Researcher: I have two sequences to work from. The target is a DUF4189 domain-containing protein from Gordonia, possibly one domain of it.
Target: MSMKRLIASVGIAAGLITTGAVAPTTPTADAAGTWGAIAWAYNGRAAGGYGSSTPGPAIREAKRRCGPQCGYFTFHDSCGAIAYQFSYGYNERRTRIARVWGYPSHRSARQAARNRLGWVTRVNSVCSWG
The binder is a 76-residue minibinder.
Starting design: MKITKEEFMKLMEENKGFVSTVDPNGSVEYSPEFKKMMKRLSKYLSPEQQRKFIEMMERGPSPSDFREFYEKYLKK

Modelled complex:
């Protein structure tokens, strides 16, 4: 019937007018750190950004590499991953996508994304620190 | 009935991922795990708030996003 793409293009980062490092008011343990982001599309294109003190620059870099229509997700002081499962049935394509965040390493993030799908065609990971 | 902040944050920590399937007709289906979580949360959220939760999850929320969501919609 119809091939509907969910377009998750959100321009949130462009509207933030925070122009410089503002020291976080200190809650104790997890206030400081770096952000990572993965931008992604339903066709399997994905790219990352990392190393920023706020989420905006990481998102912007990821989307610059992925494309302006890519969706995105972020993670703080941790790693994220995206995995794709492309499968073909009787004359049909099916795409399953796992997005995970908050893991301590590239390896653990990738494994978590794989585990969600069982088998994967592609998997990519990003850590907020690189 | 209400969910405590500690219960909500634990649920979010146990669900550090988001799986979706794009069907051949273009519709998007969520994983059984996500649907189960939404069924638990639906007791505490209006349909509009459920939609906002889904939008948040699609962004890959941070711990502060979860906390803000709790304070705005789940704390009495």
């Amino acid at each position: 019937m119809s091939m509907k793409r969910l377009i998750a293009s959100v321009g949130i980062a462009a509207g933030l007018i925070t122009t410089g490092a503002v020291a976080p008011t200190t809650p104790t343990a997890d206030a400081a750190g770096t952000w990572g982001a993965i931008a992604w599309a339903y066709n399997g294109r994905a790219a990352g950004g990392y190393g920023s003190s706020t989420p905006g620059p990481a998102i912007r870099e990821a989307k610059r590499r992925c494309g302006p229509q890519c969706g995105y997700f972020t993670f703080h002081d941790s790693c994220g991953a995206i995995a794709y499962q492309f499968s073909y049935g009787y004359n049909e394509r099916r795409t399953r996508i796992a997005r995970v965040w908050g893991y301590p390493s590239h390896r653990s993030a990738r494994q978590a994304a794989r585990n969600r799908l069982g088998w994967v065609t592609r998997v990519n990971s990003v850590c907020s620190w690189g | 009935m209400k969910i405590t902040k500690e219960e909500f944050m634990k649920l979010m920590e146990e669900n550090k991922g988001f799986v979706s399937t794009v069907d051949p007709n273009g519709s998007v289906e969520y994983s059984p795990e996500f649907k189960k979580m939404m069924k638990r949360l639906s007791k505490y959220l209006s349909p509009e708030q459920q939609r906002k939760f889904i939008e948040m999850m699609e962004r890959g929320p941070s711990p502060s996003d979860f906390r803000e969501f709790y304070e705005k919609y789940l704390k009495k």
Where does the binder sit?

Modeller: Along an exposed target strand, Arg93 to Tyr103. The binder's first strand, residues 17 to 22, lines up beside it, and Lys16 just ahead joins in. The binder's third helix and the loop after it cover Trp101 and reach Tyr72 to Thr74. Target residues Tyr42, Glu92, Arg116 and Leu117 fill out the edges. Structures and outcomes alike are computed, not measured: each effect I report rests on how a structure prediction model scores the interface.

Researcher: Would S20W+R59W+G60A be considered an affinity-maturing change?

Modeller: In the starting design, Ser20 on the first strand pairs backbone to backbone with the target's Ile97. Arg59, ending the third helix, does the same with Thr74, and Gly60's backbone also bonds to Thr74. The prediction is no: the mutant erodes affinity, by a large margin. The model finds no reliable placement, so there are no new contacts to read. Two bulky tryptophans may crowd places where the chains run close.

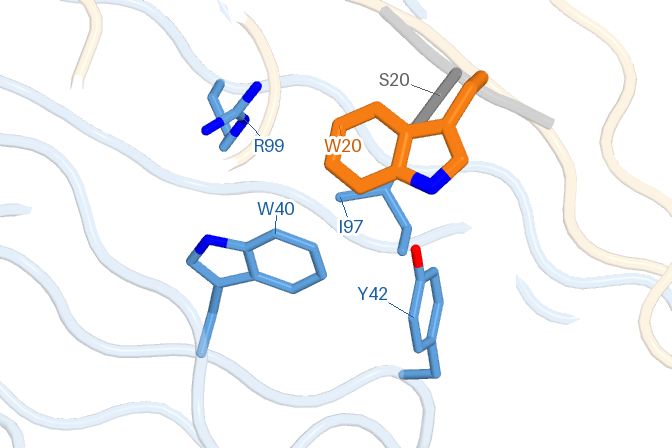
S20W, with the old side chain in gray, the new one in orange and the target's Trp40, Tyr42, Ile97 and Arg99 in blue. Dashes in these pictures mark polar contacts in a single prediction; the text counts only contacts that most of the models share.

Researcher: Is G26A+M57A+S62N likely to hurt the interaction with the target?

Modeller: Gly26, on the second strand, has no steady target contact. Met57 on the third helix lies against Trp101, and Ser62 in the following loop against Trp35. Yes, it likely hurts, and badly. Again no trustworthy pose comes back. Alanine is much smaller than methionine and would cover less of Trp101, which may contribute, though three swaps came together.

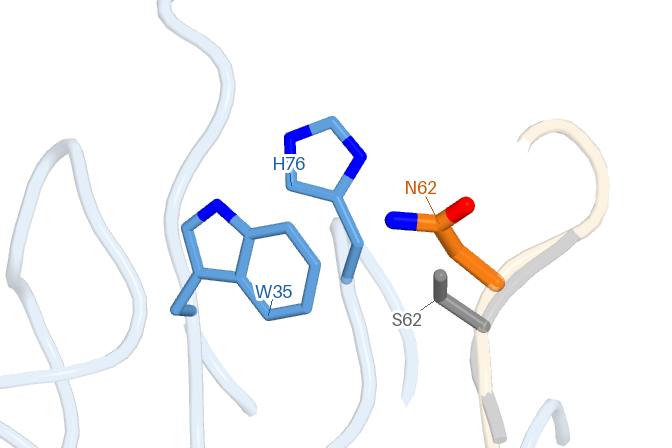
S62N beside the target's Trp35 and His76.

Researcher: Does V19L+S20K+E58P damage the interface between this binder and the target?

Modeller: Val19 packs against the target's Ala98 and Arg116, Ser20 makes its backbone pair with Ile97, and Glu58's backbone bonds to Arg99. Yes, binding is predicted to suffer severely, with the binder's position left unresolved. One plausible factor is Lys20, which brings positive charge to a surface already rich in arginine.

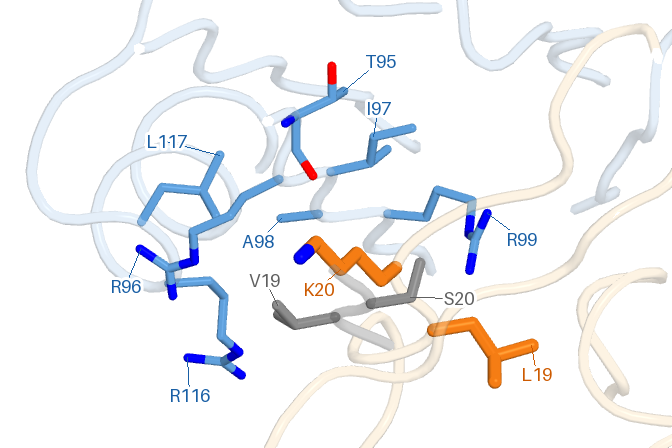
V19L and S20K near the target's Thr95 to Arg99, Arg116 and Leu117.

Researcher: After K16Y+P24A+P61K, does the binder attach to the target better than before?

Modeller: Lys16 does a lot in the working design. Its backbone pairs with Trp101, its side chain bonds to the backbone of Gly102, and it packs along Trp101, Gly102 and Tyr103. Pro24 rests on Glu92, and Pro61 on Trp101. The model expects it to attach far less well, and gives no dependable pose. Tyrosine lacks lysine's charge, which may matter here, but the swaps can't be separated.

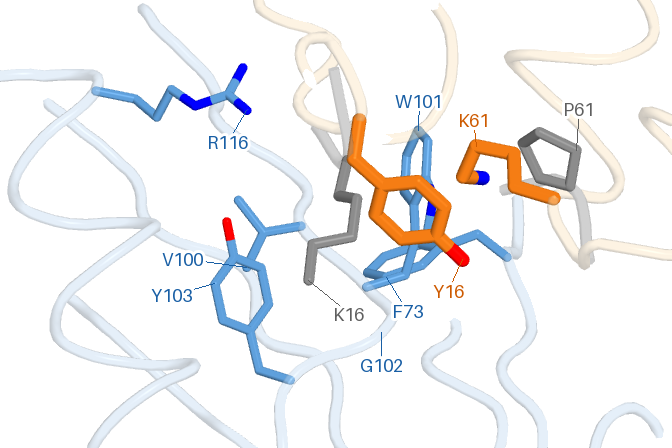
K16Y and P61K, laid onto the earlier design's pose, with the target's Phe73, Val100 to Tyr103 and Arg116.

Researcher: Would the K16M+V28F variant bind weaker than the working design, or stronger?

Modeller: Lys16 has the contacts I just described, while Val28 on the second strand only grazes Tyr42. Much weaker, most likely, and the complex can't be placed with confidence. Methionine has length but neither charge nor hydrogen-bonding ability, so it couldn't replace lysine's side-chain bond to Gly102. Phe28 could also share the blame.

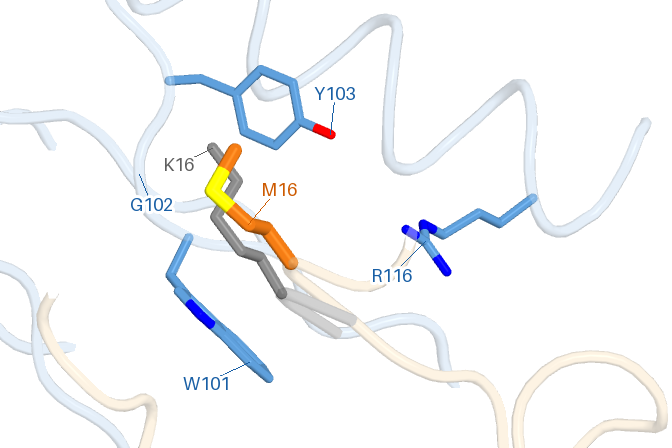
K16M beside the target's Trp101, Gly102, Tyr103 and Arg116.

Researcher: Would N15Q+G26A count as affinity-maturing?

Modeller: Asn15, in the loop before the first strand, brushes Trp101 and Arg116. Gly26 touches nothing steadily. No, affinity is predicted to erode, though less drastically than with a large drop. The model commits to no pose, and the old contacts are too slight to explain the loss.

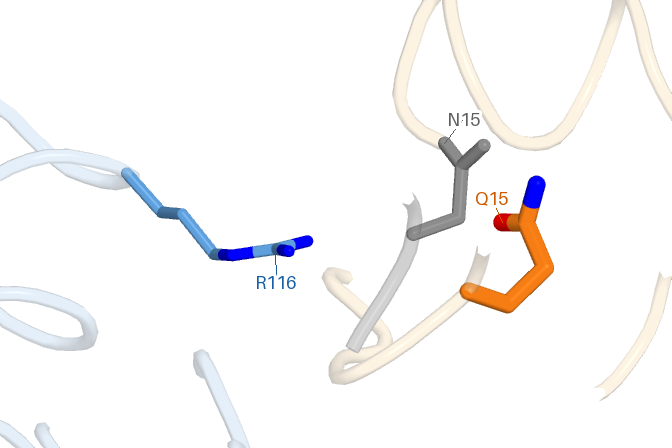
N15Q beside the target's Arg116.

Researcher: And S20T+D65Q: is that likely to hurt the interaction?

Modeller: Ser20 has its backbone pair with Ile97; Asp65, on the fourth helix, is clear of the target. No, it should actually help, and the predicted gain is large. This mutant becomes the working design. Thr20 keeps the pairing, Gln65 still touches nothing, and Arg59's side chain gains a hydrogen bond to the backbone of Tyr72. Threonine keeps serine's hydroxyl and adds a little bulk, but the contacts don't show which swap matters.

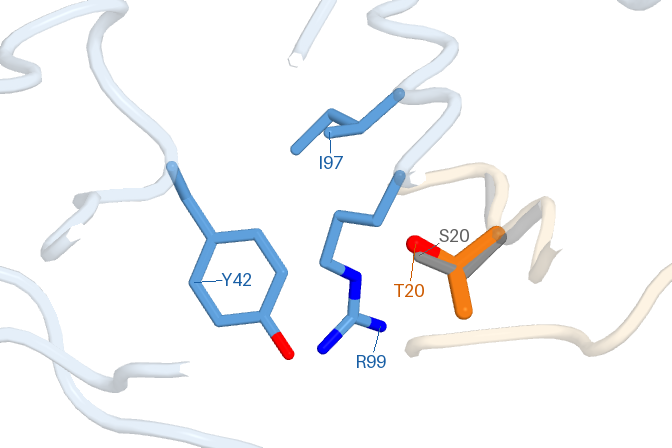
S20T beside the target's Tyr42, Ile97 and Arg99.

Researcher: Starting from that, does G17R+R51V damage the interface?

Modeller: Gly17 opens the first strand, lightly touching Arg99, Val100, Trp101 and Arg116. Arg51, on the third helix, makes no steady contact. Yes, binding likely suffers heavily. Arg17 lands on Tyr103 and the whole binder takes a different pose. Repulsion between Arg17 and the target's nearby arginines is a reasonable suspicion.

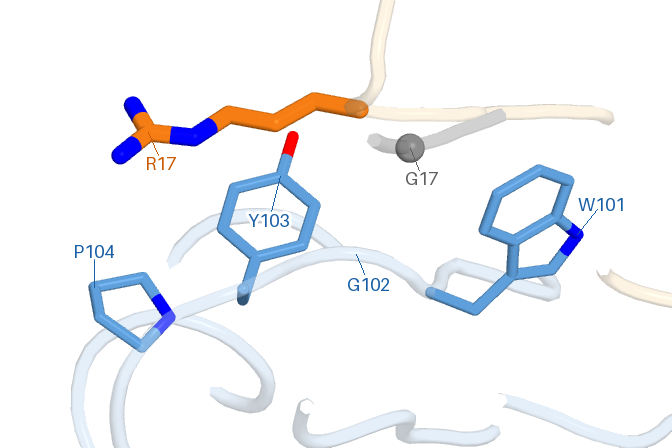
G17R, with the old binder laid onto the new pose, near the target's Trp101 to Pro104.

Researcher: With T21E+V22P, does the binder attach better than before?

Modeller: Thr21 packs on Arg94 and Arg96. Val22 sits against Tyr42 and pairs through its backbone with Thr95. The prediction is about as before, so the working design stays put. Glu21 forms a salt bridge with Arg94 and still touches Arg96, and Glu58 picks up one with Arg99. Pro22 stays against Tyr42 and Thr95 but loses the backbone pair. The new charge pairs may simply offset that loss.

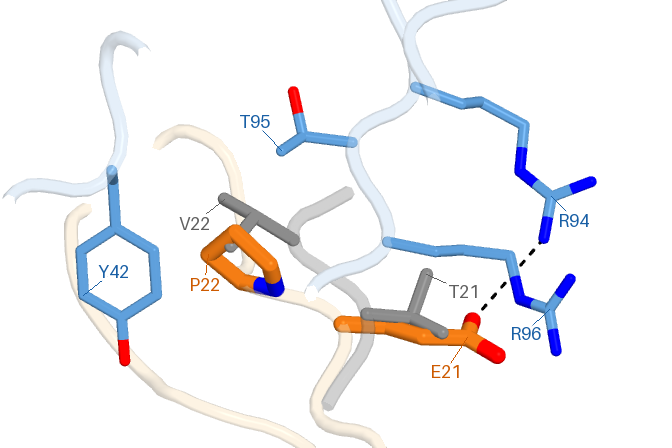
T21E and V22P beside the target's Tyr42, Arg94, Thr95 and Arg96.

Researcher: Is the S27K+M38V variant weaker or stronger than the working design?

Modeller: Ser27, on the second strand, just brushes the target's Arg5, and Met38, on the second helix, touches nothing. Stronger, most likely, by a clear step, and it's carried forward. Neither new side chain has a steady contact. The visible gain is elsewhere: Glu58 now forms a salt bridge with Arg99. Nothing in the contacts says how either swap would cause that.

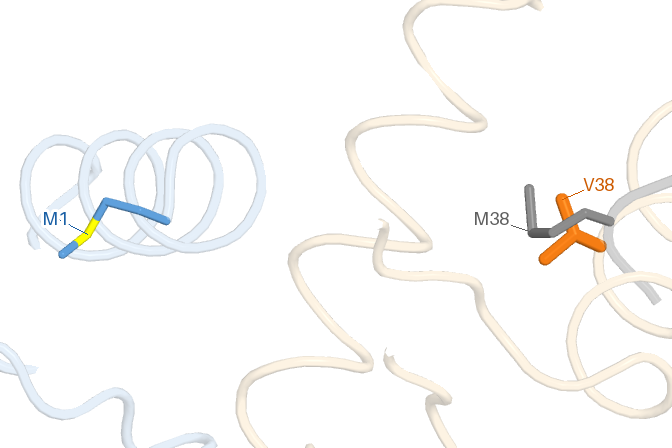
M38V, with the target's Met1 the nearest residue drawn.

Researcher: On this new version, would G17A+F18D+E58Q mature affinity?

Modeller: Gly17's backbone now bonds to Arg116. Phe18 pairs through its backbone with Arg99 and packs on Arg99 and Trp101. Glu58 touches Ile7 and holds its salt bridge with Arg99. No, it's predicted to erode affinity strongly, and the pose is lost. Aspartate is small and charged, a poor substitute for phenylalanine against Trp101, though the other two swaps may also weigh in.

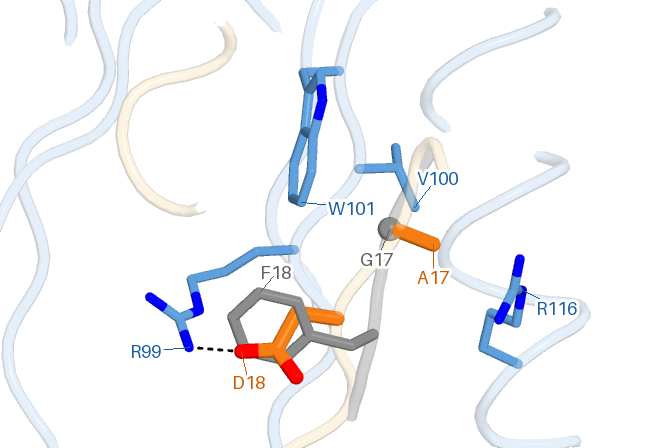
G17A and F18D beside the target's Arg99, Val100, Trp101 and Arg116.

Researcher: Is P24N+M57A likely to hurt the interaction?

Modeller: Pro24 rests on Glu92, and Met57 on Trp101. Yes, it likely hurts it a great deal. Asn24 does well locally, touching Glu92 and Arg93 and bonding to Arg93's backbone, and Thr20 gains a bond to Arg99. But Ala57 only skims Trp101, Pro61 comes off it too, and Glu58's salt bridge goes. Thin cover over Trp101 probably outweighs the gains.

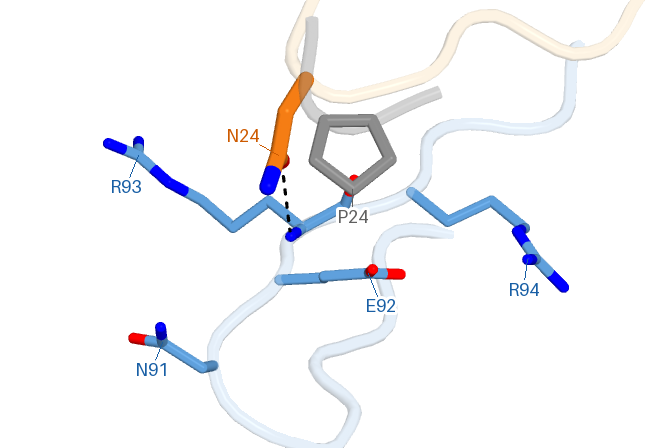
P24N beside the target's Asn91, Glu92, Arg93 and Arg94.

Researcher: Does E14N+G17P damage the interface?

Modeller: Glu14, on the first helix, lightly meets Arg116, and Gly17's backbone bonds to the same residue. Yes, a large loss of binding is predicted, with no settled pose. Proline is far more rigid than glycine, which may disturb the start of the strand. Asn14 also gives up a negative charge near Arg116.

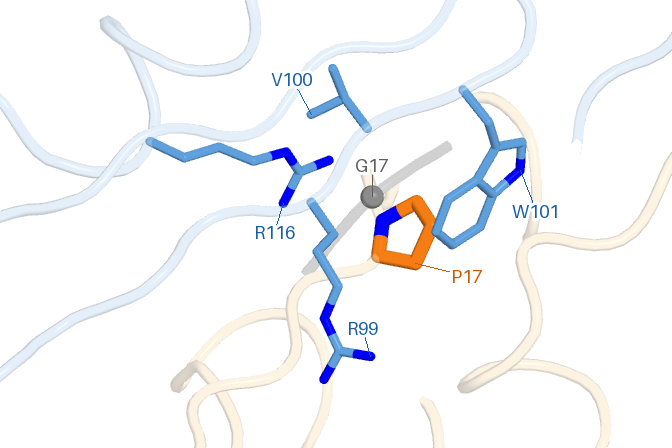
G17P, laid onto the earlier design's pose, beside the target's Arg99, Val100, Trp101 and Arg116.

Researcher: Does T20A+M57F make the binder attach better?

Modeller: Thr20 holds the backbone pair with Ile97, and Met57 covers Trp101. No, it's expected to attach less well. Both of those contacts survive with Ala20 and Phe57, yet Glu58's salt bridge with Arg99 disappears. That loss may explain the drop, but not which swap causes it.

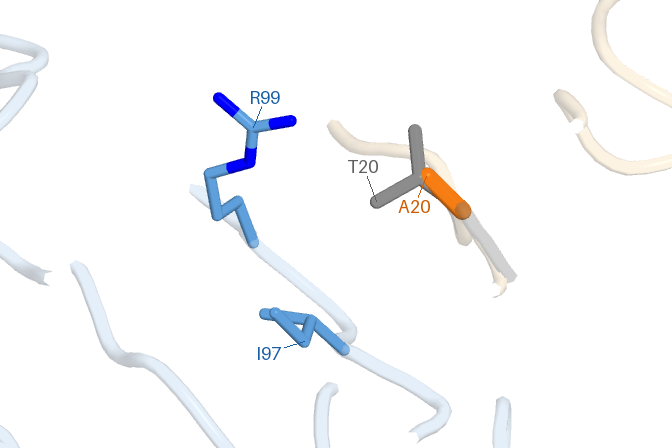
T20A beside the target's Ile97 and Arg99.

Researcher: T21W+R59Y: weaker or stronger than the working design?

Modeller: Thr21 packs on Arg96. Arg59 is busier: its side chain bonds to the backbones of Ala8 and Tyr72 and packs on Tyr72, while its own backbone pairs with Thr74. Weaker, most likely. Trp21 covers Arg94 and Arg96, and Pro24 reaches Arg93. Tyr59 keeps the packing and the Thr74 pairing but loses both side-chain bonds, a likely cost.

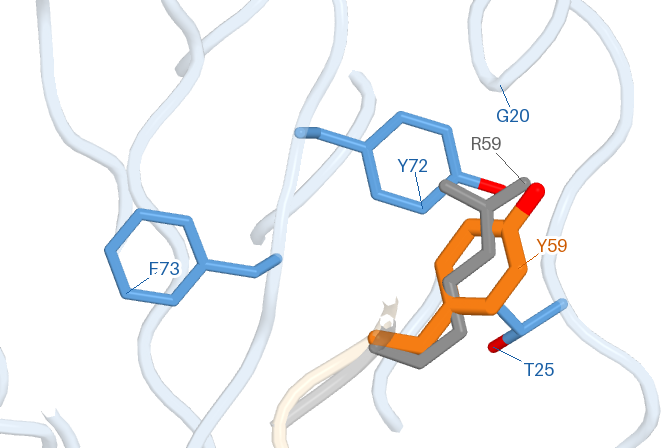
R59Y, with the old binder laid onto the new pose, near the target's Gly20, Thr25, Tyr72 and Phe73.

Researcher: Would E55H+E58L be affinity-maturing?

Modeller: Glu55, on the third helix, has no steady contact; Glu58 touches Ile7 and bridges to Arg99. No, affinity is predicted to erode. His55 still touches nothing. Leu58 merely grazes Tyr72 and Phe73, and Arg59 drops its bond to Tyr72's backbone, while Thr20 gains one to Arg99. Leucine has no charge to offer Arg99, which probably counts against it.

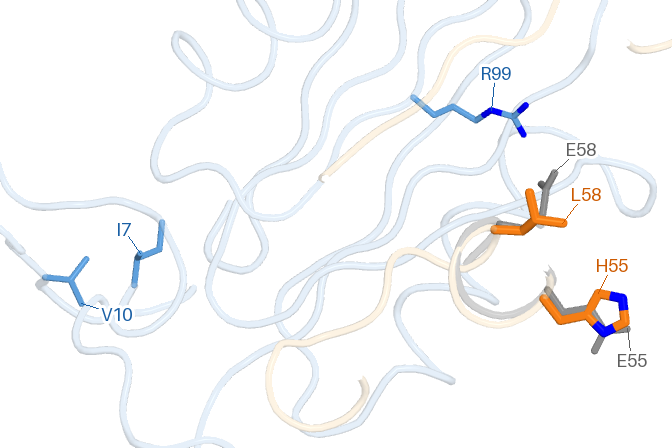
E55H and E58L near the target's Ile7, Val10 and Arg99.

Researcher: Is K16R+E58Q+Q65S likely to hurt the interaction?

Modeller: Lys16 and Glu58 have the roles already described, and Gln65 is clear of the target. Yes, it likely hurts it badly. Arg16 reproduces every lysine contact, so the visible damage lies elsewhere. Gln58 barely meets Arg99, and Arg59 loses its bonds to Tyr72 and Thr74. New contacts from Thr20, Pro24 and Ser62 don't compensate. Glutamine's missing charge may be part of it.

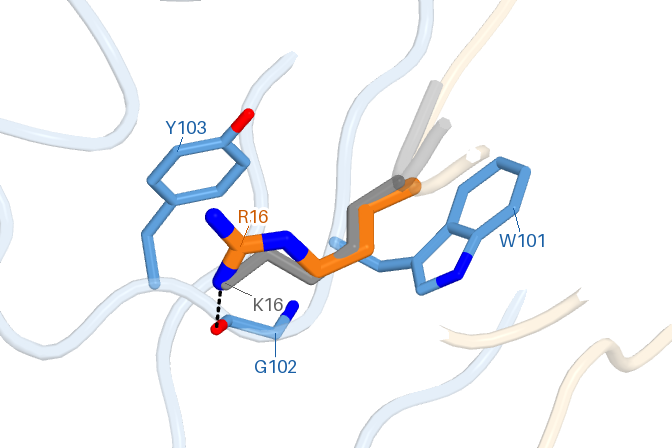
K16R beside the target's Trp101, Gly102 and Tyr103.

Researcher: Does V19D+V28M+E55M damage the interface?

Modeller: Val19 now packs on Arg96, Ala98, Arg116 and Leu117, Val28 sits on Tyr42, and Glu55 touches nothing. Yes, binding likely suffers. Asp19 forms a salt bridge with Arg116 but lets go of Arg96 and Leu117. Met28 stays on Tyr42. The backbone bond from Gly17 to Arg116 and Arg59's bond to Tyr72 both vanish. One new charge pair seems not to repay those losses.

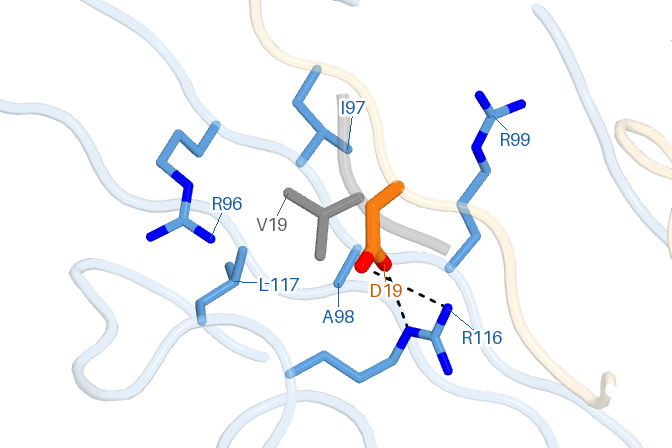
V19D beside the target's Arg96 to Arg99, Arg116 and Leu117.

Researcher: After G17W+F18V+E58N, does the binder attach better than before?

Modeller: Gly17 bonds through its backbone to Arg116, Phe18 pairs with Arg99 and packs on it and Trp101, and Glu58 bridges to Arg99. Yes, it's predicted to attach better, by a clear step, and it becomes the working design. Trp17 packs on Arg116, where its broad aromatic face may suit the arginine. Val18 keeps all of Phe18's contacts. Asn58 trades the salt bridge for hydrogen bonds to Arg99 from both backbone and side chain. Val19 loses Leu117, evidently a bearable cost.

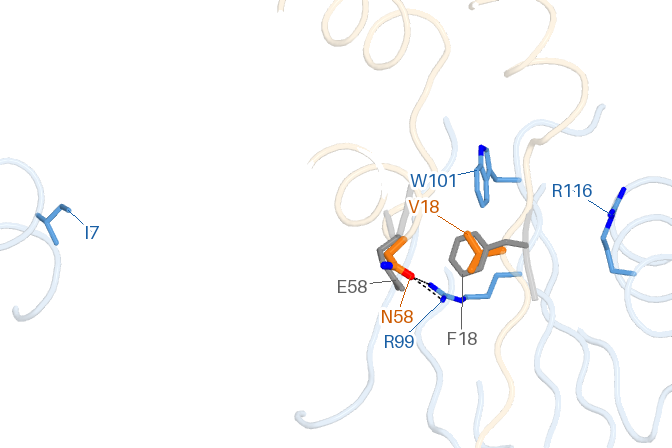
F18V and E58N near the target's Ile7, Arg99, Trp101 and Arg116.

Researcher: So which design comes out best overall?

Modeller: That one, which combines S20T+D65Q, S27K+M38V and G17W+F18V+E58N. It's predicted to be far better than the start, with a confidently modelled interface, though whether it really binds is unknown.
Best design: MKITKEEFMKLMEENKWVVTTVDPNGKVEYSPEFKKMVKRLSKYLSPEQQRKFIEMMNRGPSPSQFREFYEKYLKK

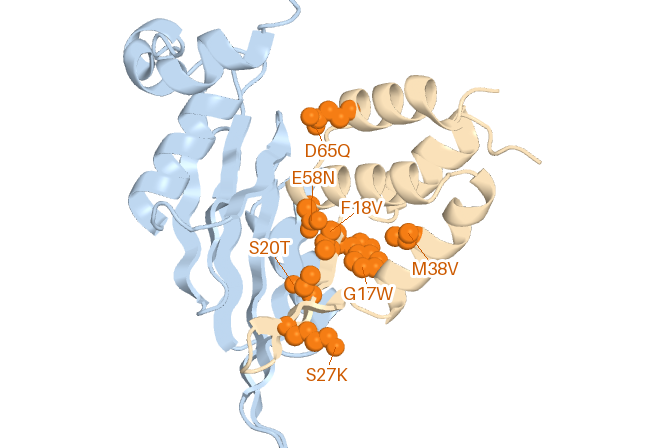
The whole complex, target in pale blue and binder in pale orange, with side chains that differ from the start as orange spheres.

Researcher: What does this target want from a binder?

Modeller: The predictions favor a strand laid along the target's Thr95 to Trp101, held by backbone pairing from positions 16, 18, 20 and 22. Lysine suits 16; tyrosine, methionine and arginine there all came in losing mutants, always with other swaps. At 17, tryptophan came with a gain, while arginine, alanine and proline came with large losses. Position 18 wants a hydrophobic side chain, phenylalanine or valine, against Trp101. Valine fits 19, and threonine fits 20 better than anything bulky or positively charged. At 21, threonine or glutamate can face the arginines.

On the third helix, keep methionine at 57 over Trp101, since alanine appeared in two heavy losses. Position 58 should hold Arg99, through glutamate's charge or asparagine's hydrogen bonds; glutamine, leucine and proline all sat in losers. Arginine at 59 reaches Tyr72 and Thr74, and proline at 61 helps cover Trp101.

Avoid adding positive charge opposite the target's arginines, or shrinking the cover over Trp101. Leave Gly26 alone too, as both mutants with alanine there lost. The swaps at 27, 38 and 65 arrived with gains but touch nothing, so their share remains uncertain.